Client: My target is the chi subunit of DNA polymerase III from Thiopseudomonas alkaliphila, and my binder is a nanobody.

Target sequence: MRVEFYVLPSQDNADRLRAACRLAVKAWRANWPTIIRCADEAEAETVNQLLWTFRSDCFIPHDLITENPQSPVLIASDHSLPNNQGLLISLHPTPYAEPNHFSRIIEIVNQAPNTLQQCRQNFVHYRKLQLNPQRVEL

Starting design: QVQLVESGGGLVRPGGSLRLSCAASGSSIRNMDMGWYRQAPGKQRELVARINYRGRTGYADSVKGRFTISRDNAKNAVYLQMNSLKPEDTAVYYCNAIYITRRRLEYWGQGTQVTVSS

Computed backbone of the complex, before any changes:
Amino acid sequence: MRVEFYVLPSQDNADRLRAACRLAVKAWRANWPTIIRCADEAEAETVNQLLWTFRSDCFIPHDLITENPQSPVLIASDHSLPNNQGLLISLHPTPYAEPNHFSRIIEIVNQAPNTLQQCRQNFVHYRKLQLNPQRVEL
Amino acid sequence: QVQLVESGGGLVRPGGSLRLSCAASGSSIRNMDMGWYRQAPGKQRELVARINYRGRTGYADSVKGRFTISRDNAKNAVYLQMNSLKPEDTAVYYCNAIYITRRRLEYWGQGTQVTVSS
Repeated sequence: MRVEFYVLPSQDNADRLRAACRLAVKAWRANWPTIIRCADEAEAETVNQLLWTFRSDCFIPHDLITENPQSPVLIASDHSLPNNQGLLISLHPTPYAEPNHFSRIIEIVNQAPNTLQQCRQNFVHYRKLQLNPQRVEL
Repeated sequence: QVQLVESGGGLVRPGGSLRLSCAASGSSIRNMDMGWYRQAPGKQRELVARINYRGRTGYADSVKGRFTISRDNAKNAVYLQMNSLKPEDTAVYYCNAIYITRRRLEYWGQGTQVTVSS
């Protein structure tokens, strides 16, 4: 299992949401089951809407986990997540309780002070679990 | 394997209407997200309209209010009603289908020409 922290240069949360959508498109094209874990229901609805209009050259199938838990791209918040051995894209402030449900975890962070603080806490959490988290500057 | 066959294209005057059809065979479209794309010569392919398996629709800004996508699962078909056609709508129109399962399965039709000209 791989845990990565993708660090964006801006402080704008909209850039984090767009980065999550770009990753979801790449993952779907590579046949990776994908979950985007949002901070709350409002952010999940925003991401759900963004995926509808995000790309002018394609769209991907996606659903809120409450609409269709079998969708290849799921959007969730504080829900219990299926063990699909796929990709978790996290916008959520805290780590998911069962990291072993996934083969790869990408935490999307930026330069906003609160997000950086959450990143440091989450990084330590994954290290204590011996998951060897990595930072990727974007 | 799913096959998609578009029809209903042709030559039409500005302000006219056309209805494109996409007939699917090999599997039911009930569990698919469907879309229409178009490509004009020398341009990138662009999304025109989409309709998910539950009937939710979305449109490109350039066609909103003029084009309507619909699906008929019983007839295994998807349609694009195009009204108030403009010369810039001239393109080859492609039907696209994507399964809503964990496994990525995507299908394209061969396209149908729409020409809007005096």

How does the design sit?

Consultant: Every structure and outcome here is computed, so the verdicts reflect predictions and not measured affinities. Numbering runs sequentially along each chain, with no antibody scheme.

The nanobody covers the target's helical Trp28 and Trp52 and neighbouring loops. The target's Phe59 is surrounded by the binder's Asp33 in CDR1, Arg50 in CDR2, Ile98 in CDR3 and framework Leu47, while framework Tyr37 hydrogen-bonds to its backbone. CDR2 lies against the target's Trp52 and reaches Glu67 and Asn68. CDR3 meets the target's Trp28, Arg29, Asn31, Pro33 and Pro61. This design is our initial running best.

Client: If R56W were the only difference from the running best, would predicted binding remain the same?

Consultant: No, it would fall sharply. The binder's Arg56, in CDR2, rests against the target's Trp52. Tryptophan could in principle stack there, but this candidate has no reliable pose, so its contacts cannot tell us what goes amiss.

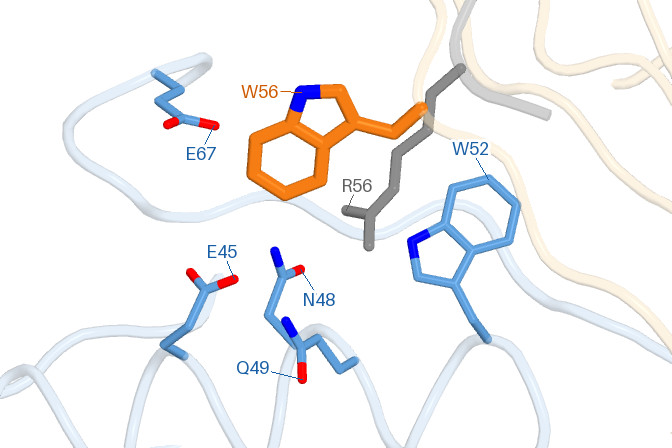
R56W near the target's Gln49, Trp52 and Glu67, with the old side chain gray, the new one orange and target residues blue. The close-ups each come from a single predicted structure, whose polar contacts are dashed; some don't hold up in repeat predictions, and the text doesn't count them.

Client: Tell me plainly whether Y53L is predicted to help or harm binding.

Consultant: It harms it. The binder's Tyr53, also in CDR2, lies against the target's loop residue Asn68. Leucine has neither the flat ring nor the hydroxyl, which may matter beside a polar partner, and the candidate's placement becomes uncertain.

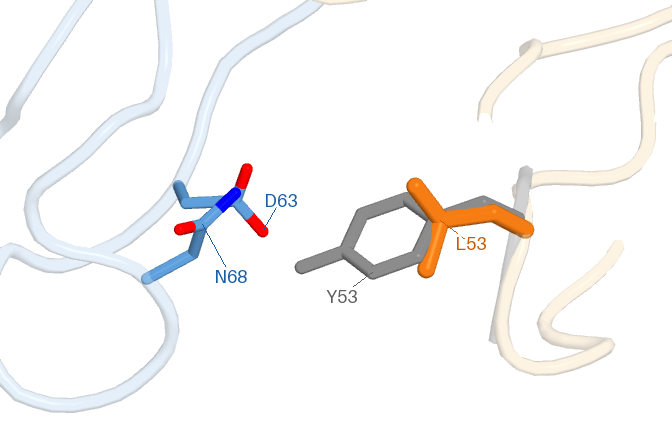
Y53L laid onto the earlier design's pose, with the target's Asp63 and Asn68.

Client: Tag the T57E candidate's prediction: better, worse or tie.

Consultant: Tie. The binder's Thr57, in CDR2, only grazes the target's Trp52, and glutamate finds no lasting partner. There is apparently little to lose or gain, and threonine stays.

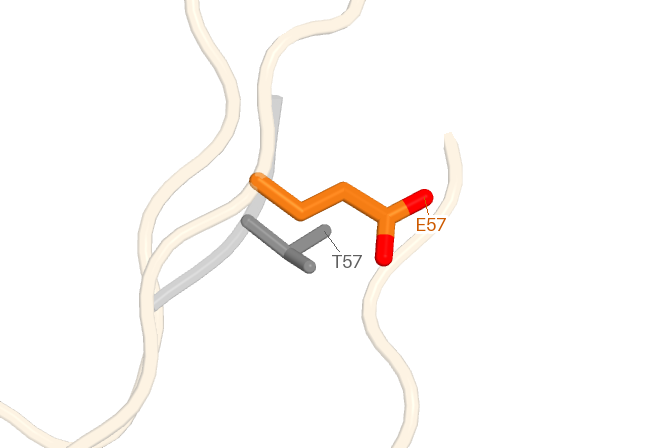
T57E, with no target residue close enough to draw.

Client: With Y99R as the only change, would computed binding stay the same?

Consultant: No, it would increase. The binder's Tyr99, in CDR3, just brushes the target's Pro61, and arginine makes no consistent contact at all. Elsewhere, the binder's Arg54 gains a salt bridge to Asp63, on a target strand, so the benefit may be indirect. Y99R joins the running best.

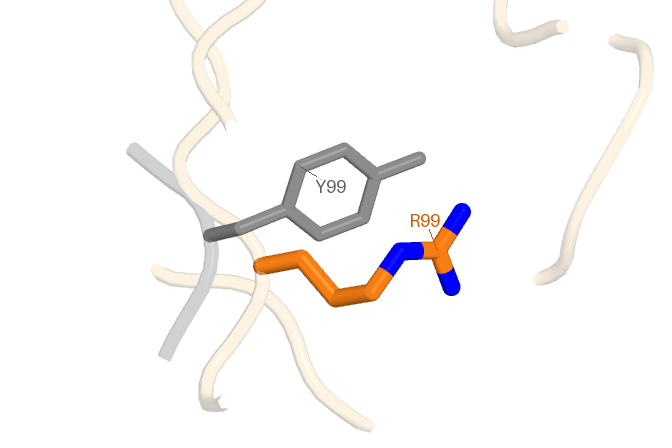
Y99R, with no target residue within drawing range.

Client: Is R104Y expected to help or harm?

Consultant: It harms, and badly. The binder's Arg104, in CDR3, lies against the target's Trp28 and Asn31, hydrogen-bonds to the backbone of Arg29, and uses its own backbone to bond with Asn31. With tyrosine, no dependable pose emerges. A rigid ring probably cannot copy arginine's flexible reach and hydrogen-bonding tip.

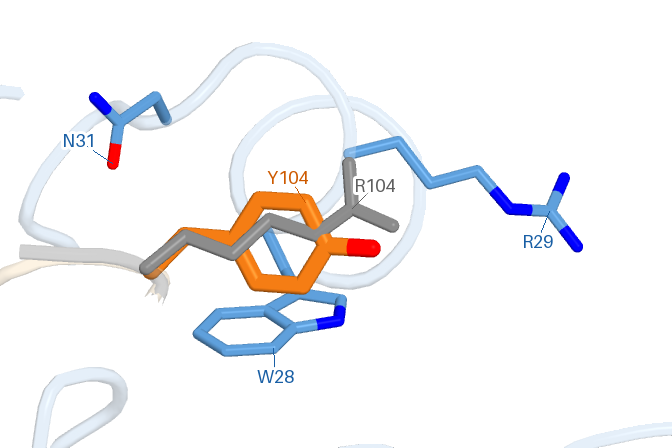
R104Y laid onto the earlier design's pose, with the target's Trp28, Arg29 and Asn31.

Client: Is Y53H better, worse or a tie in the predictions?

Consultant: Much worse. In the running best, the binder's Tyr53 now rests on the target's Asp63 and hydrogen-bonds to both it and Asn68. Histidine is aromatic and polar too, but shorter, so it may not reach those partners. The candidate cannot be placed with confidence.

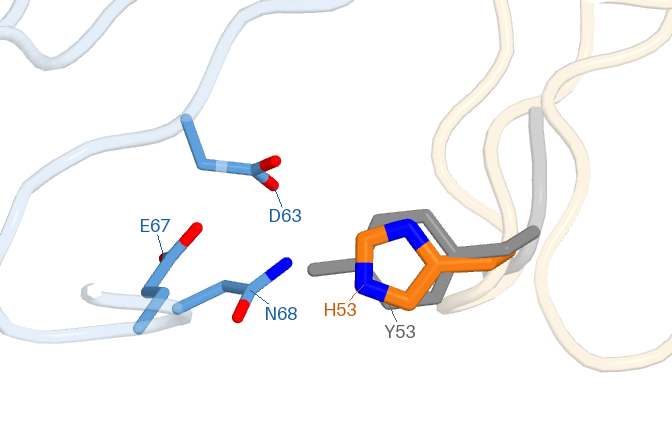
Y53H beside the target's Asp63, Glu67 and Asn68.

Client: If R102S were the sole difference, would predicted binding hold?

Consultant: No, it would decrease. The binder's Arg102, in CDR3, only skims the target's Pro33, Gln70 and Pro72, and serine does likewise. The contacts do not explain the drop.

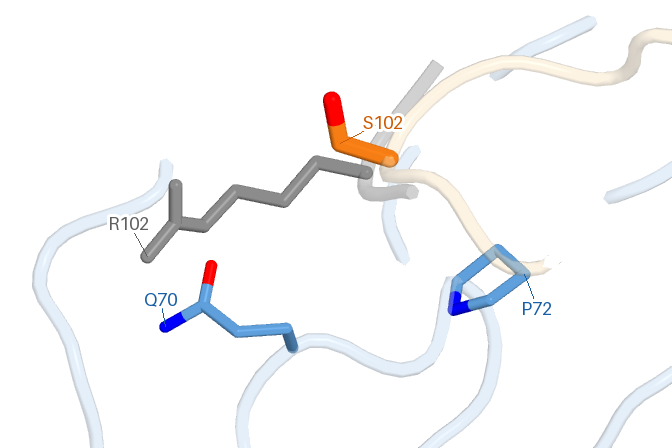
R102S near the target's Gln70 and Pro72.

Client: Plainly, does Y53M help or harm modelled binding?

Consultant: It harms it greatly. Methionine has length and flexibility, but nothing like the hydroxyl that lets the binder's Tyr53 bond to the target's Asp63 and Asn68. No trustworthy pose results, which suggests that hydrophobic bulk is not enough here.

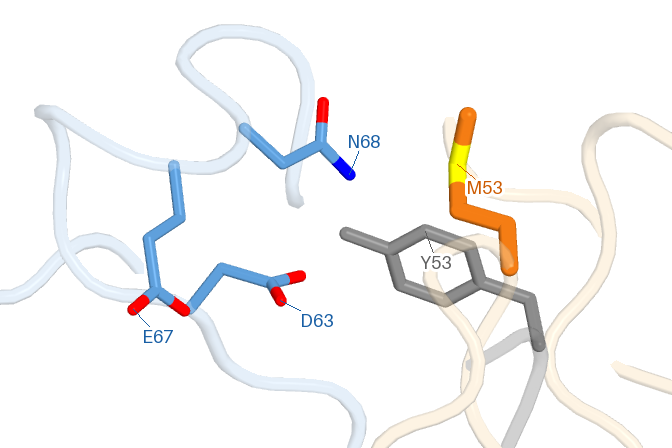
Y53M with the target's Asp63, Glu67 and Asn68.

Client: Which tag does the prediction give R104D: better, worse or tie?

Consultant: Worse, by a wide margin. Aspartate reverses the charge of the binder's Arg104 and is probably too short to lie along the target's Trp28 while reaching the Arg29 backbone. The pose is unresolved, so I cannot separate charge from length.

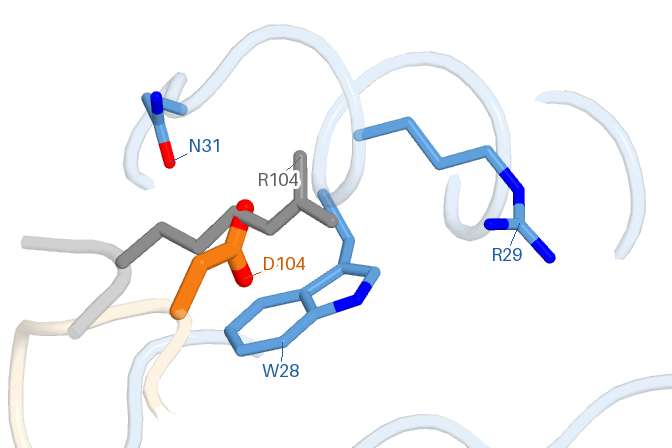
R104D beside the target's Trp28, Arg29 and Asn31.

Client: Would R50L alone leave expected binding unchanged?

Consultant: Yes, roughly. The binder's Arg50 packs against the target's Trp52 and Phe59 and hydrogen-bonds to the Trp52 backbone. Leucine keeps the packing and loses the bond, while the binder's Leu47 gains contact with the target's Ser56. Covering those rings may be this position's basic job. The mutation is not kept.

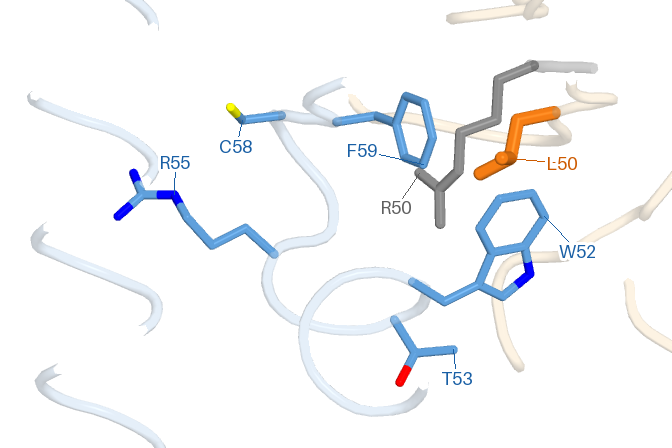
R50L among the target's Trp52, Arg55, Cys58 and Phe59.

Client: Does Y53P help or harm binding, as predicted?

Consultant: It harms it severely. Proline keeps none of the binder's Tyr53 contacts with the target's Asp63 and Asn68, and it may also constrain CDR2. The pose shifts, and the binder's Arg54 loses its salt bridge to Asp63. The binder's Arg56 now pairs with the target's Glu45 and Glu67, and its Ile100 meets the target's Pro72, but these gains do not compensate.

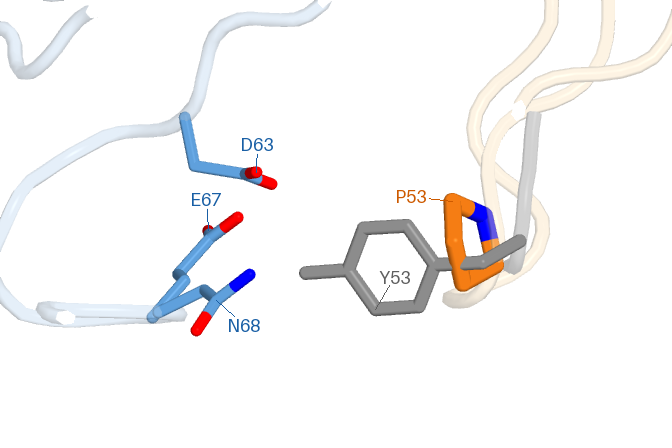
Y53P with the target's Asp63, Glu67 and Asn68.

Client: Tag the computed result for R102L: better, worse or tie.

Consultant: Tie. Leucine settles against the target's Pro72, which the binder's Arg102 only skims. Given the serine result, I infer that some bulk is useful here and a positive charge is optional. Arginine stays.

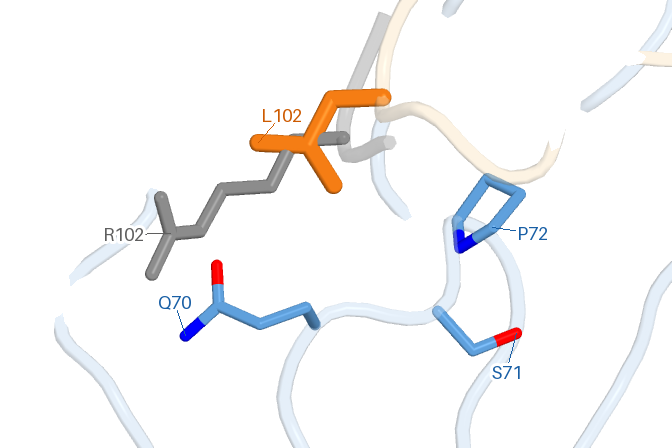
R102L near the target's Gln70, Ser71 and Pro72.

Client: If R50K were the only difference, would predicted binding remain the same?

Consultant: No, it would rise. Lysine preserves arginine's packing on the target's Trp52 and Phe59 and its bond to the Trp52 backbone, and the binder's Ile100 gains contact with the target's Pro61. Perhaps lysine's slimmer tip fits more easily while supplying the bond that leucine lacks. R50K is carried forward.

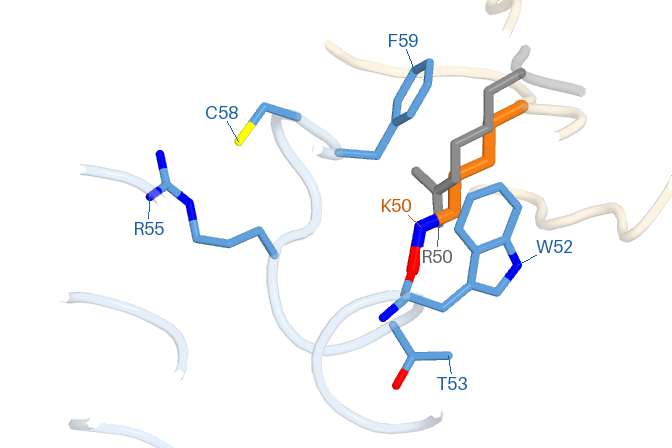
R50K among the target's Trp52, Arg55, Cys58 and Phe59.

Client: Tell me whether I98L should help or harm, going by the predictions.

Consultant: It helps. The binder's Ile98, in CDR3, sits in a hydrophobic patch formed by the target's Trp28, Phe59 and Pro61, and leucine touches the same residues. Branching farther from the backbone may improve the fit, though the contacts alone show no reason. I98L enters the running best.

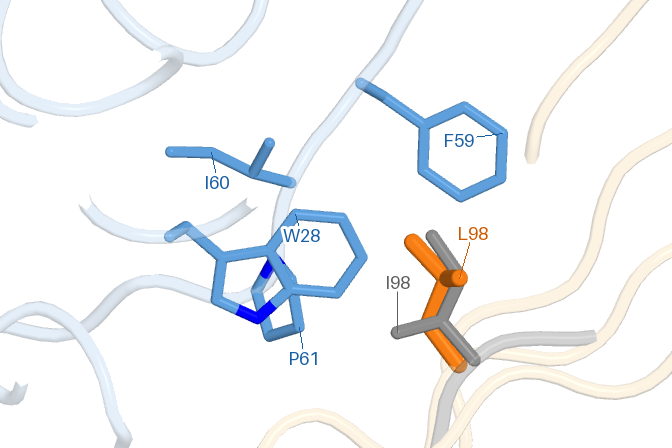
I98L against the target's Trp28, Phe59 and Pro61.

Client: Tag the prediction for R56W on the present running best: better, worse or tie.

Consultant: Better. The binder's Arg56 packs against the target's Trp52, whereas the broad tryptophan ring covers both Trp52 and Gln49 on that helix. The binder's Lys50 adds hydrogen bonds to the backbone of the target's Arg55 and Cys58, although its Ile100 leaves Pro61. R56W is kept.

The same mutation fares far worse in the starting design. Y99R, R50K and I98L have all arrived since, and no candidate isolates which of them makes the difference.

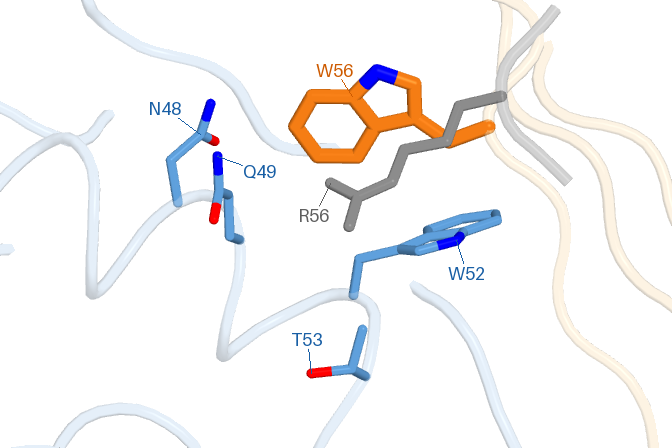
R56W beside the target's Asn48, Gln49, Trp52 and Thr53.

Client: With I51T as the only change, would modelled binding stay level?

Consultant: No, it would drop steeply. The binder's Ile51, in CDR2, hardly touches the target's Trp52, and threonine only grazes Trp52 and Phe59. The binder's Arg102 gains contact with the target's Gln70, but its Lys50 loses the bond to the target's Arg55 backbone. Position 51 usually faces into a nanobody's core, so a smaller, polar residue may weaken the support for CDR2.

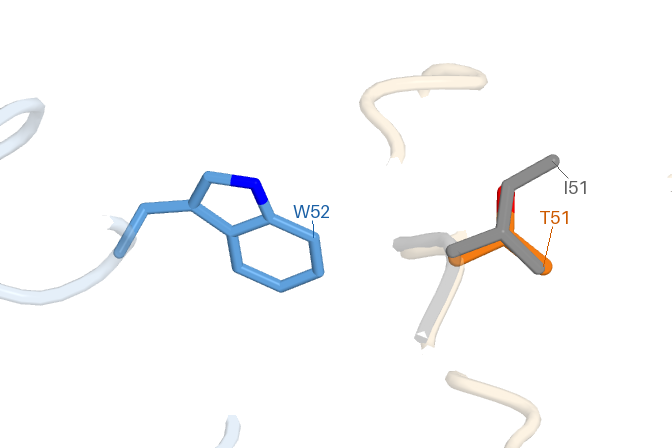
I51T near the target's Trp52.

Client: Is R104N predicted to help or harm?

Consultant: It harms it considerably. Asparagine gives up the binder's Arg104 contacts with the target's Trp28, Arg29 and Asn31 and lies against Pro61 instead. The binder's Leu98 loses the target's Trp28, and its Arg54 trades salt bridges with the target's Asp63 and Glu67 for one with Glu45. New packing by the binder's Trp56 on Asn48 and Ile100 on Pro61 does not make up for this. Arg104 seems to hold the wider interface in register.

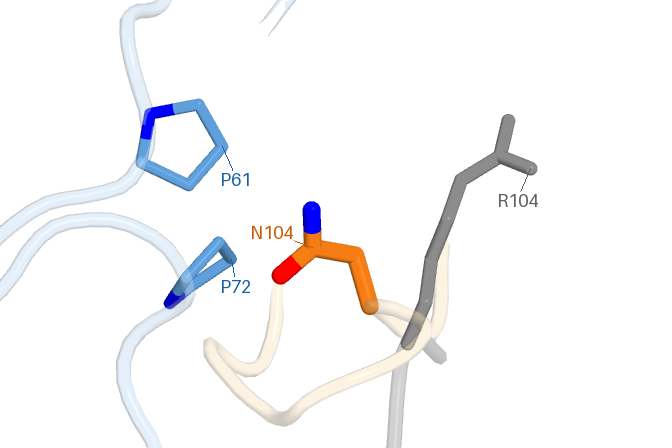
R104N with the old binder laid onto the new pose, showing the target's Pro61 and Pro72.

Client: Which design comes out best overall?

Consultant: The one carrying R50K, R56W, I98L and Y99R. It is predicted to bind far better than the starting design, and its modelled interface is confident.

Final design: QVQLVESGGGLVRPGGSLRLSCAASGSSIRNMDMGWYRQAPGKQRELVAKINYRGWTGYADSVKGRFTISRDNAKNAVYLQMNSLKPEDTAVYYCNALRITRRRLEYWGQGTQVTVSS

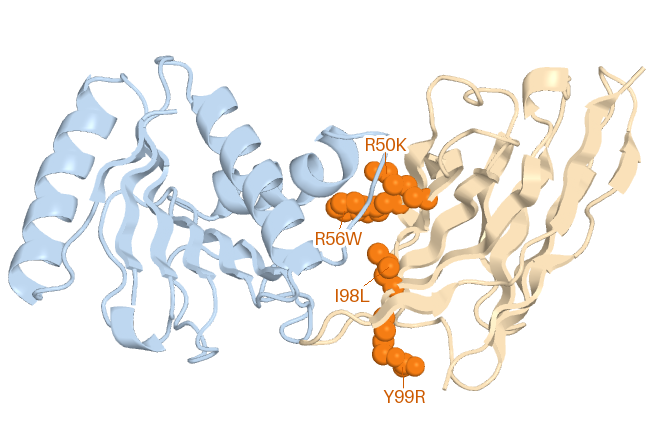
The whole final complex, with the target pale blue, the binder pale orange and the side chains that differ from the start as orange spheres.

Client: What does this target want from a binder?

Consultant: The predictions favor close packing on the target's Trp28, Trp52, Phe59 and Pro61, with polar anchors around them. On the binder, that means leucine at 98 for the hydrophobic patch, and lysine at 50 to lie along Trp52 and Phe59 while bonding to the target's backbone. The binder's Asp33, Tyr37 and Leu47 complete the surround of Phe59. Tryptophan at binder position 56 covers the target's Gln49 and Trp52, but is favored only with the other retained mutations present.

The binder's anchors are Arg104, against the target's Trp28, Arg29 and Asn31; Tyr53, against Asp63 and Asn68; and Arg54, paired with Asp63 and Glu67. Arginine is also favored at binder position 99, despite having no lasting target contact.

The predictions argue against replacing the binder's Tyr53 or Arg104, since every substitute tried does worse, and against threonine at 51 or serine at 102. Binder position 57 tolerates glutamate and 102 tolerates leucine, but light contact with the target does not by itself make a position safe to change.